# Side-chain replacements in a minibinder against bacterial endonuclease MutS2

Target sequence, MutS2: MRHPDDEDRVDDDFFPDPVAIPIENEIDLHSFSPRDIPIVVQEYCREAAERGFEEVRIVHGKGKGVQRRIVQSELARHPDVEAWWDAPPMRGGLGATFARLRTKPKE

Starting minibinder, 87 residues: SLRERILRYKGDNIEELMEEAEEEIYGEVAFYFDGMSKEEKIEFAEKIPEDDPDDLLWKAWIYYKQIGDVKKAKELMDKLVELLKNQ

Predicted structure:
């Protein structure tokens, strides 16, 4: 008996291969769809921690605070994030969030 | 404007205010709550501070539209109006 995996075709975008996530100590979320922001934050922090970045800056915009709170909720539950805080005024203020990542041992 | 309507809020028009806030601001991110249980939604909402007008409106909208706790949403809207009038 054959069981077709229609979910494989529908889930082509489930894997983040088409989305280029910069592997730097900063990411600007403005270019991503709001629907993608939670997974982009999850994947960016995982990749940044694997690369050994100890601190990252996540740019989400000031707006009405909605994206800021969503980003910070993702950071608060992320296993690779030790702490997070609003950016100082000269580094983006309420338009950006800093995260300290758990350091990994040298490979 | 939504700010002007908030300043005239008297409790009996909360449905209209929440619909307007959704149309102008929160509709784009309403999907974020689709996978959450009620307990998870409350946990998210309770982390939002109550000392800023934008945060208060966001929190009230979540309680009203996402959680269904109309009493809490009205309390937050009363606090929002009081905060705006005392600035």
């Amino acid at each position: 008996m054959r069981h077709p995996d229609d979910e494989d075709r529908v889930d082509d975008d489930f894997f983040p291969d088409p989305v280029a996530i910069p592997i730097e100590n900063e990411i600007d979320l403005h270019s991503f769809s709001p629907r993608d922001i939670p997974i982009v934050v999850q994947e960016y922090c995982r990749e940044a921690a694997e690369r050994g970045f100890e601190e990252v800056r996540i740019v989400h915009g000031k707006g009405k605070g909605v994206q800021r709170r969503i980003v910070q909720s993702e950071l608060a539950r992320h296993p690779d994030v030790e702490a997070w805080w609003d950016a100082p005024p000269m580094r983006g203020g309420l338009g950006a969030t800093f995260a300290r990542l758990r350091t990994k041992p040298k490979e | 404007s939504l700010r002007e309507r908030i300043l005239r809020y008297k409790g009996d028009n909360i449905e209209e205010l929440m619909e307007e806030a959704e149309e102008e601001i929160y509709g784009e991110v309403a999907f974020y709550f689709d996978g959450m249980s009620k307990e998870e939604k409350i946990e998210f909402a309770e982390k939002i501070p109550e000392d800023d007008p934008d945060d208060l409106l966001w929190k009230a909208w979540i309680y009203y539209k996402q959680i269904g706790d109309v009493k809490k949403a009205k309390e937050l809207m009363d606090k929002l109006v009081e905060l705006l009038k005392n600035q």

The site on MutS2 comprised a helical patch bearing Pro34, Arg35 and Pro38, a loop bearing Lys64, and a helical stretch presenting Val66, Arg69, Ile70, Ser73 and Glu74. It thus mixed nonpolar surface with polar and charged side chains. All structures and binding effects described here are model predictions, and experiments might show something different. Each variant was made from, and compared with, the best design up to that point, termed the incumbent.

## Variant 1: Pro49→Asp

Pro49, in a binder loop, rested against target Arg69 and was replaced by aspartate. Predicted affinity was lower, and the starting design remained the incumbent. The variant could not be placed reliably on the target. Although aspartate can pair with arginine, losing the rigid proline ring may have cost more than the charge offered in this background.

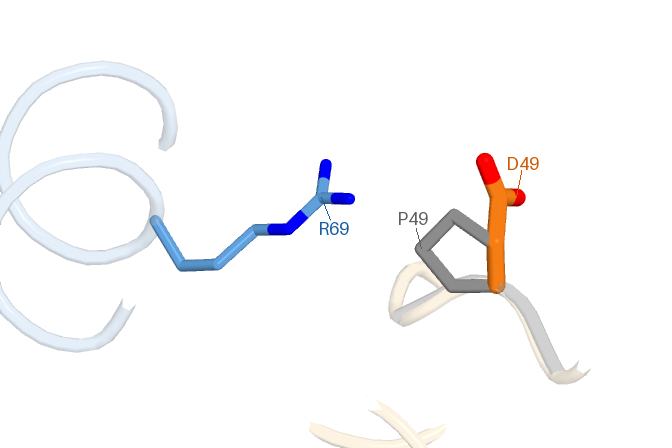
Binder Pro49→Asp overlaid on the earlier design's pose, with the old side chain in gray, the new one in orange and target Arg69 in blue. Only one of the repeated predictions is pictured each time, with dashes for its possible hydrogen bonds; the text follows the consensus of the predictions, so the two can differ.

## Variant 2: Pro49→Asp and Trp58→Phe

The same replacement of Pro49, beside target Arg69, was combined with phenylalanine in place of Trp58, which touched target Val66 from binder helix 5. The pair was predicted to strengthen binding, and both replacements were carried forward.

Asp49 formed a salt bridge with Arg69, Phe58 contacted both Val66 and Arg69, and binder Ile48 also came against Arg69. Because Asp49 alone had been unfavorable, the comparison pointed to Phe58, whose smaller ring may have let the loop settle around the arginine. Phe58 was not examined without Asp49.

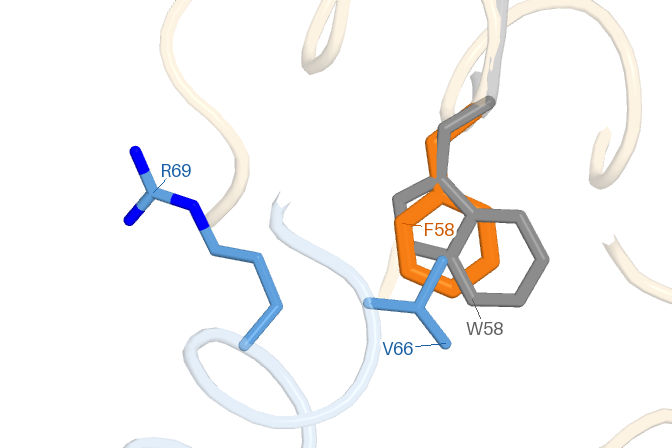
Binder Trp58→Phe with target Val66 and Arg69.

## Variant 3: Phe31→Ala and Phe58→Pro

Alanine replaced Phe31, which lay against target Arg35 from binder helix 3, and proline replaced Phe58, the neighbor of target Val66 and Arg69. This variant was predicted to bind far more weakly and was set aside. No dependable bound arrangement emerged. Alanine removed an aromatic contact and proline probably disturbed helix 5, but their effects could not be separated.

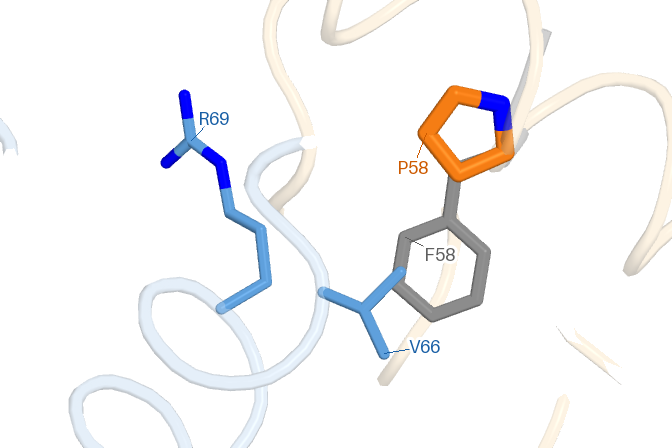
Binder Phe58→Pro, superimposed on the earlier design's pose, with target Val66 and Arg69.

## Variant 4: Glu28→Asn and Phe44→Glu

Binder loop residue Glu28, which touched target Pro34, became asparagine. Phe44 in helix 4, which covered target Arg69, Ile70 and Ser73, became glutamate. Predicted affinity was much lower, leaving the incumbent in place. The binding geometry was uncertain. A carboxylate beside nonpolar Ile70 was a plausible liability, although Asn28 may also have contributed.

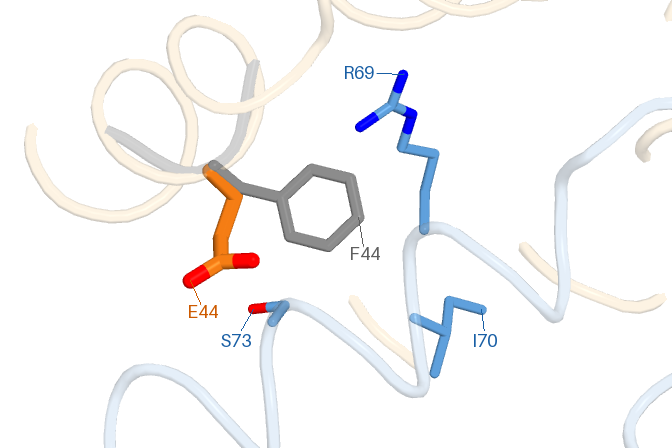
Binder Phe44→Glu, laid onto the earlier design's pose, with target Arg69, Ile70 and Ser73.

## Variant 5: Phe31→Tyr

Binder Phe31, whose ring met target Arg35, was exchanged for tyrosine. The replacement was predicted to be beneficial and entered the incumbent. Tyr31 lay against target Pro34 and Arg35 and hydrogen-bonded to the backbone of both. The added hydroxyl probably helped by anchoring the ring to the target's main chain without sacrificing aromatic packing.

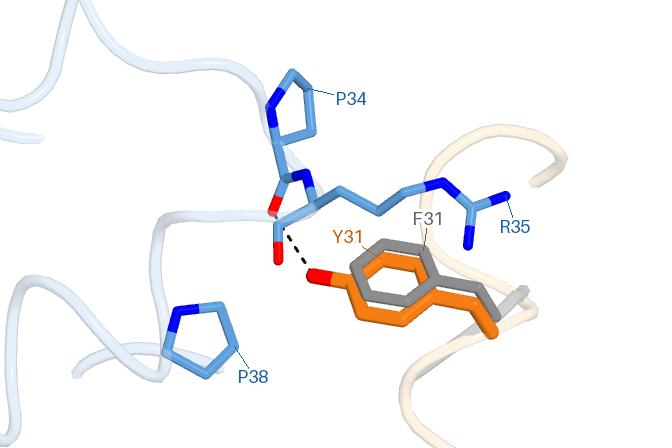
Binder Phe31→Tyr with target Pro34, Arg35 and Pro38.

## Variant 6: Tyr32→Leu

Tyr32 in binder helix 3 contacted target Pro38, Ile70 and Glu74 and formed hydrogen bonds with Ser73 and Glu74. Leucine at this position was predicted to be strongly deleterious and was not retained. The modelled complex was too uncertain to assign contacts. Leucine is shorter and has no hydroxyl, so it presumably could not both cover the nonpolar patch and reach the polar residues beyond.

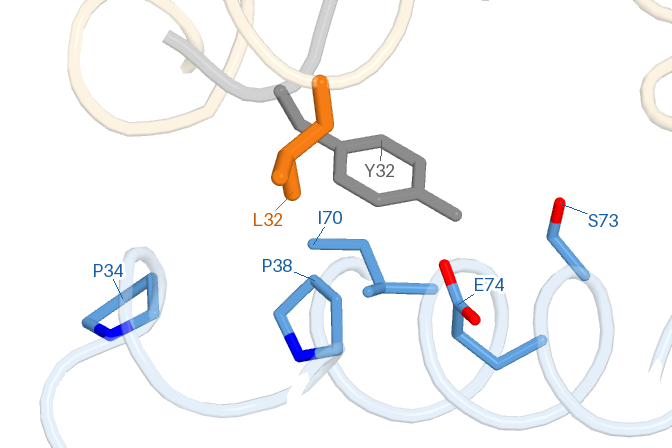
Binder Tyr32→Leu with target Pro34, Pro38, Ile70, Ser73 and Glu74.

## Variant 7: Ile25→Phe

Phenylalanine replaced Ile25, which sat against target Lys64 from binder helix 2. The change was predicted to weaken binding, so isoleucine stayed. Phe25 still touched Lys64, and the contacts offered no explanation for the difference.

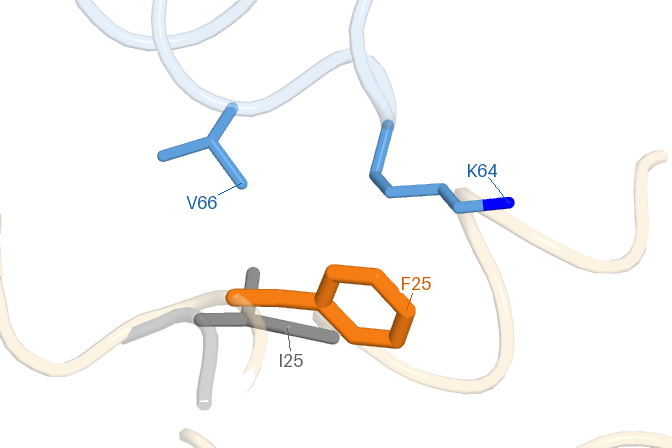
Binder Ile25→Phe with target Lys64 and Val66.

## Variant 8: Ile48→Leu

Ile48, a binder loop residue adjoining target Arg69, was changed to its isomer leucine. Predicted affinity was higher, and this variant became the incumbent.

Leu48 kept the contact with Arg69, while binder Asp49 lost its salt bridge and Phe58 its contact with that arginine. These changes did not account for the gain. Possibly leucine, which branches farther from the backbone, fitted more comfortably along the arginine's aliphatic stem.

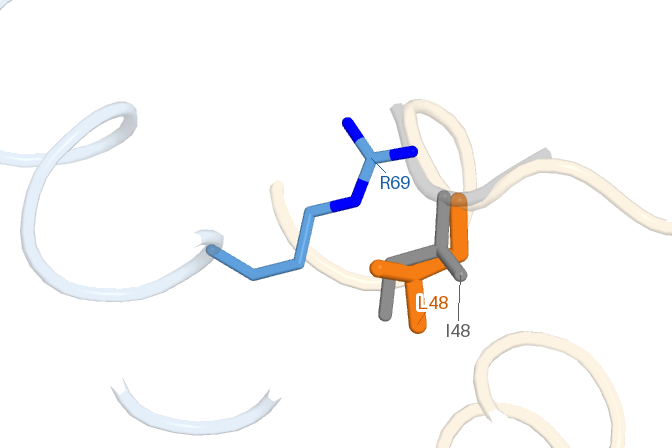
Binder Ile48→Leu with target Arg69.

## Variant 9: Tyr31→Gln and Tyr32→Lys

In the incumbent, Tyr31 hydrogen-bonded to the backbone of target Pro34 and touched Arg35, while Tyr32 engaged target Pro38, Ile70, Ser73 and Glu74. Replacing them with glutamine and lysine, respectively, was predicted to weaken binding greatly, and neither change was kept. No reliable placement was obtained. Lysine could in principle pair with Glu74, but two flexible polar chains were probably poor substitutes for the broad faces of the rings.

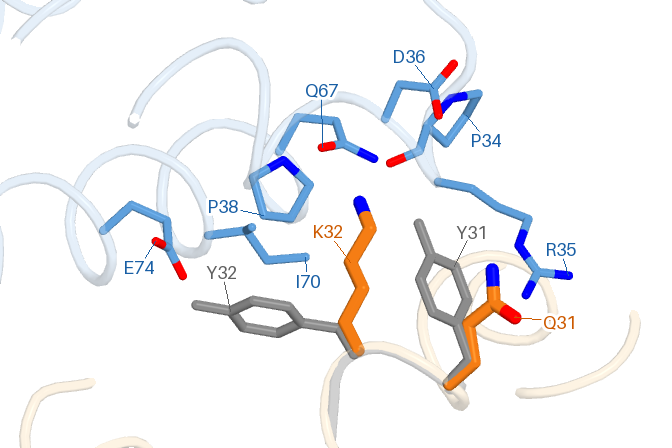
Binder Tyr31→Gln and Tyr32→Lys, overlaid on the earlier design's pose, with target residues including Pro34, Arg35, Pro38, Ile70 and Glu74.

## Variant 10: Phe44→Glu and Met77→Phe

Glutamate replaced binder Phe44, which lay over target Arg69, Ile70 and Ser73. Phenylalanine replaced Met77 in binder helix 6, which had no persistent target contact. The variant was predicted to bind much more weakly and was discarded. Its position on the target was unresolved. The replacement shared with variant 4 cast suspicion on Glu44, although neither variant isolated it and Phe77 could have affected the binder's fold.

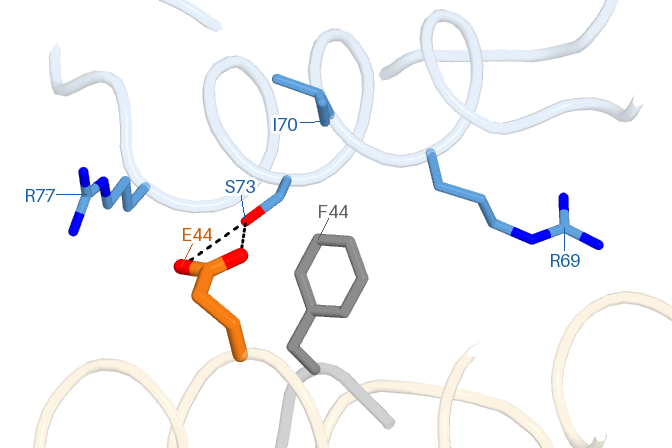
Binder Phe44→Glu with target Arg69, Ile70, Ser73 and Arg77.

## Variant 11: Leu48→Asp

Binder Leu48, in contact with target Arg69, was replaced by aspartate. Predicted affinity was far lower, and leucine was retained.

Asp48 still touched Arg69 and formed salt bridges with it and with target Arg68. Elsewhere, binder Tyr32 gained packing against target Ser73, the binder's Phe44 backbone hydrogen-bonded to Arg69, and binder Asp54 paired with target Lys64. However, binder Asp55 lost its salt bridge to Arg69. The new interactions may not have repaid that loss, the removal of nonpolar surface and the cost of stripping water from a carboxylate.

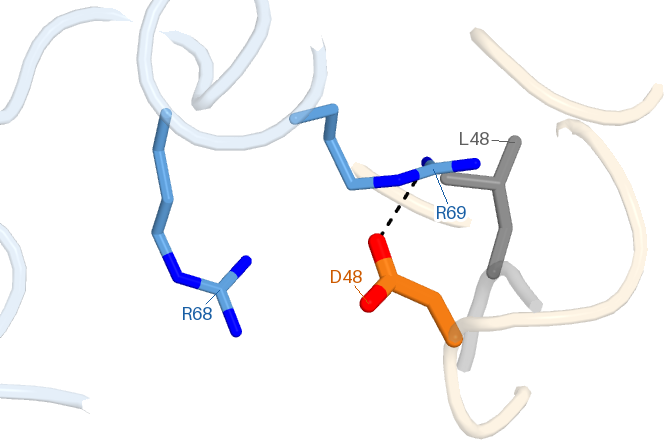
Binder Leu48→Asp with target Arg68 and Arg69.

## Variant 12: Glu28→Phe and Tyr32→Asp

Binder Glu28, beside target Pro34, became phenylalanine, and Tyr32, which reached across target Pro38 and Ile70 to Ser73 and Glu74, became aspartate. The combination was predicted to be highly deleterious, and the incumbent stood. New contacts could not be assigned with confidence. Aspartate probably left the nonpolar patch uncovered and may have repelled Glu74, while the part played by Phe28 remained unknown.

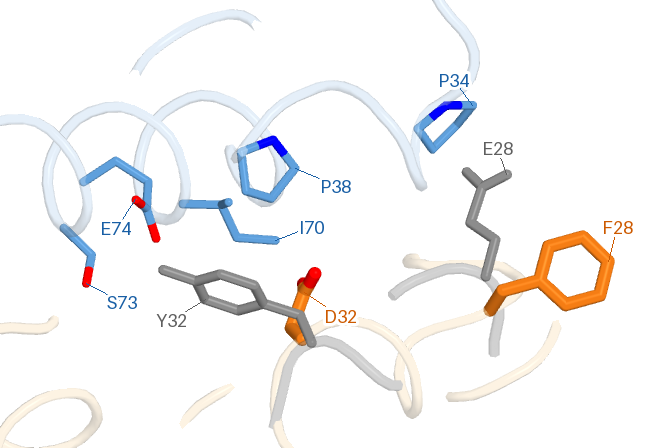
Binder Glu28→Phe and Tyr32→Asp, superimposed on the earlier design's pose, with target Pro34, Pro38, Ile70, Ser73 and Glu74.

## Variant 13: Tyr32→Leu and Leu48→Tyr

Leucine replaced binder Tyr32, the hydrogen-bonding partner of target Ser73 and Glu74, and tyrosine replaced binder Leu48 beside target Arg69. The exchange was predicted to weaken binding sharply and was not adopted. It yielded no trustworthy complex. Leu32 had already produced a large predicted loss alone, and Tyr48 evidently did not compensate.

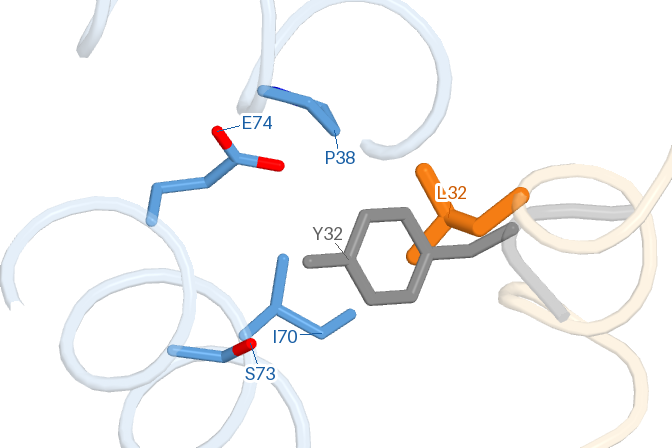
Binder Tyr32→Leu with target Pro38, Ile70, Ser73 and Glu74.

## Variant 14: Tyr32→Phe and Phe58→Tyr

This variant removed the hydroxyl from binder Tyr32, which hydrogen-bonded to target Ser73 and Glu74, and added one to Phe58, which touched target Val66. Its predicted affinity was much lower, so the incumbent was unchanged.

Phe32 still covered target Pro38 and Ile70 but no longer engaged Ser73 or Glu74, while Tyr58 remained on Val66. The missing hydrogen bonds offered a likely explanation, though a penalty for placing a hydroxyl near valine could not be excluded.

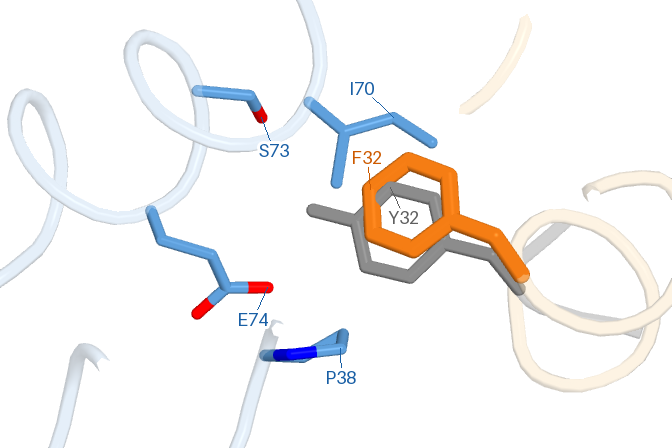
Binder Tyr32→Phe with target Pro38, Ile70, Ser73 and Glu74.

## Variant 15: Phe44→Leu

Binder Phe44, spanning target Arg69, Ile70 and Ser73, was changed to leucine. The resulting design was predicted to bind more weakly and was not carried forward. Leu44 reached only Ser73. Binder Tyr32 gained packing against that serine and binder Glu40 formed a salt bridge with target Arg77, but these apparently did not make up for the ring's wider coverage.

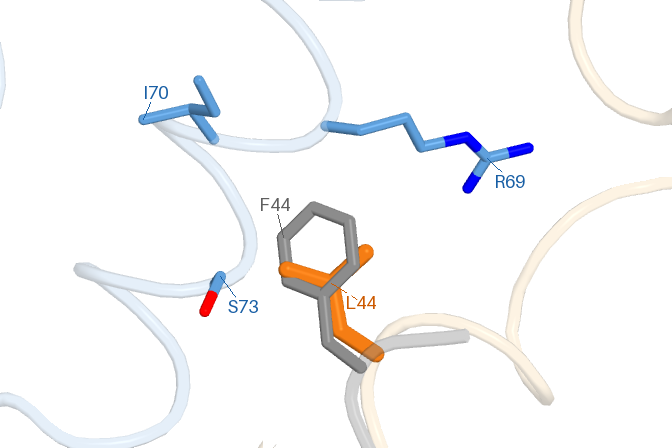
Binder Phe44→Leu with target Arg69, Ile70 and Ser73.

## Variant 16: Tyr32→Met

Methionine took the place of binder Tyr32, which contacted target Pro38, Ile70, Ser73 and Glu74. The replacement was predicted to be strongly deleterious, and tyrosine stayed. Met32 touched only Ile70. As with leucine, hydrophobicity alone seemed insufficient at a position that faced both nonpolar and polar partners.

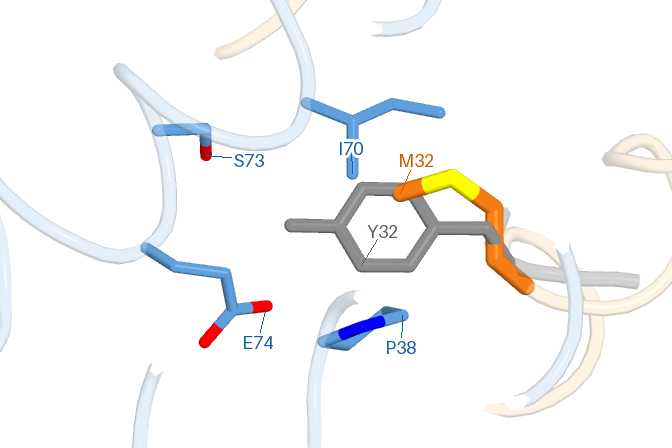
Binder Tyr32→Met with target Pro38, Ile70, Ser73 and Glu74.

## Variant 17: Ile25→Glu and Asp55→Tyr

Binder Ile25, next to target Lys64, became glutamate, and Asp55 in helix 5, salt-bridged to target Arg69, became tyrosine. Predicted affinity was far lower, and neither replacement was kept.

Glu25 touched Lys64 without forming a salt bridge. Tyr55 lay against target Gly65, Arg68 and Arg69 and hydrogen-bonded to Arg68. Loss of the ion pair with Arg69, an unpaired charge at binder position 25, or both may have been responsible.

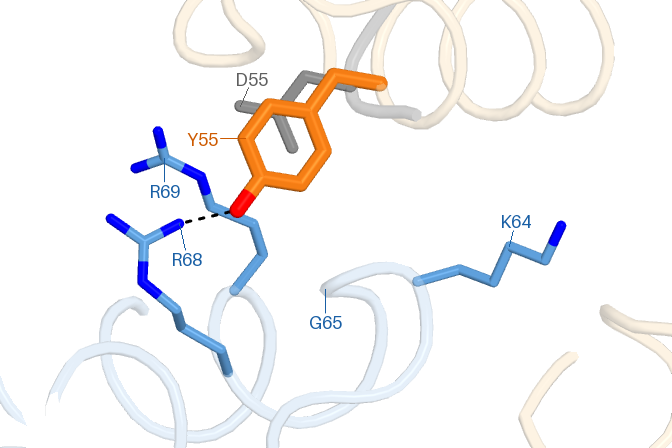
Binder Asp55→Tyr with target Lys64, Gly65, Arg68 and Arg69.

## The design carrying Phe31→Tyr, Ile48→Leu, Pro49→Asp and Trp58→Phe

Variant 8 was the best design overall. It was predicted to bind far more tightly than the starting minibinder, and its interface was modelled with confidence.

Final sequence: SLRERILRYKGDNIEELMEEAEEEIYGEVAYYFDGMSKEEKIEFAEKLDEDDPDDLLFKAWIYYKQIGDVKKAKELMDKLVELLKNQ

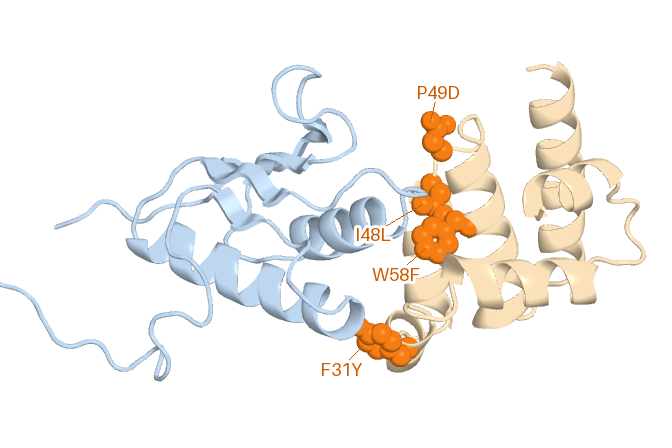
The whole final complex, with the target in pale blue, the binder in pale orange and the side chains that differ from the start as orange spheres.

## What the predictions favored

The predictions favored aromatic binder residues around target Ile70. Position 32 was best served by tyrosine, whose ring covered Pro38 and Ile70 while its hydroxyl could reach Ser73 and Glu74. At position 44, phenylalanine spanned target Arg69, Ile70 and Ser73 and was preferred to leucine. At position 31, tyrosine improved on phenylalanine, probably by bonding to the target backbone at Pro34.

Around target Lys64, Val66 and Arg69, fit appeared to matter more than bulk. The preferred binder residues were isoleucine over phenylalanine at 25, leucine over isoleucine at 48, and phenylalanine over tryptophan at 58. Binder Asp55 supplied the salt bridge to Arg69, whereas Asp49 was carried along without evidence of a benefit of its own. Binder Tyr26, Val29 and Asp54 also made contacts but were never varied.

The predictions argued against nonaromatic residues at binder position 32 and against aspartate at 48, even though it added salt bridges. Evidence from paired replacements also cautioned against glutamate at 44, proline in helix 5 and removal of the Tyr32 hydroxyl. Despite its basic side chains, the site was predicted to favor nonpolar packing along Arg69 over additional acidic groups in its place.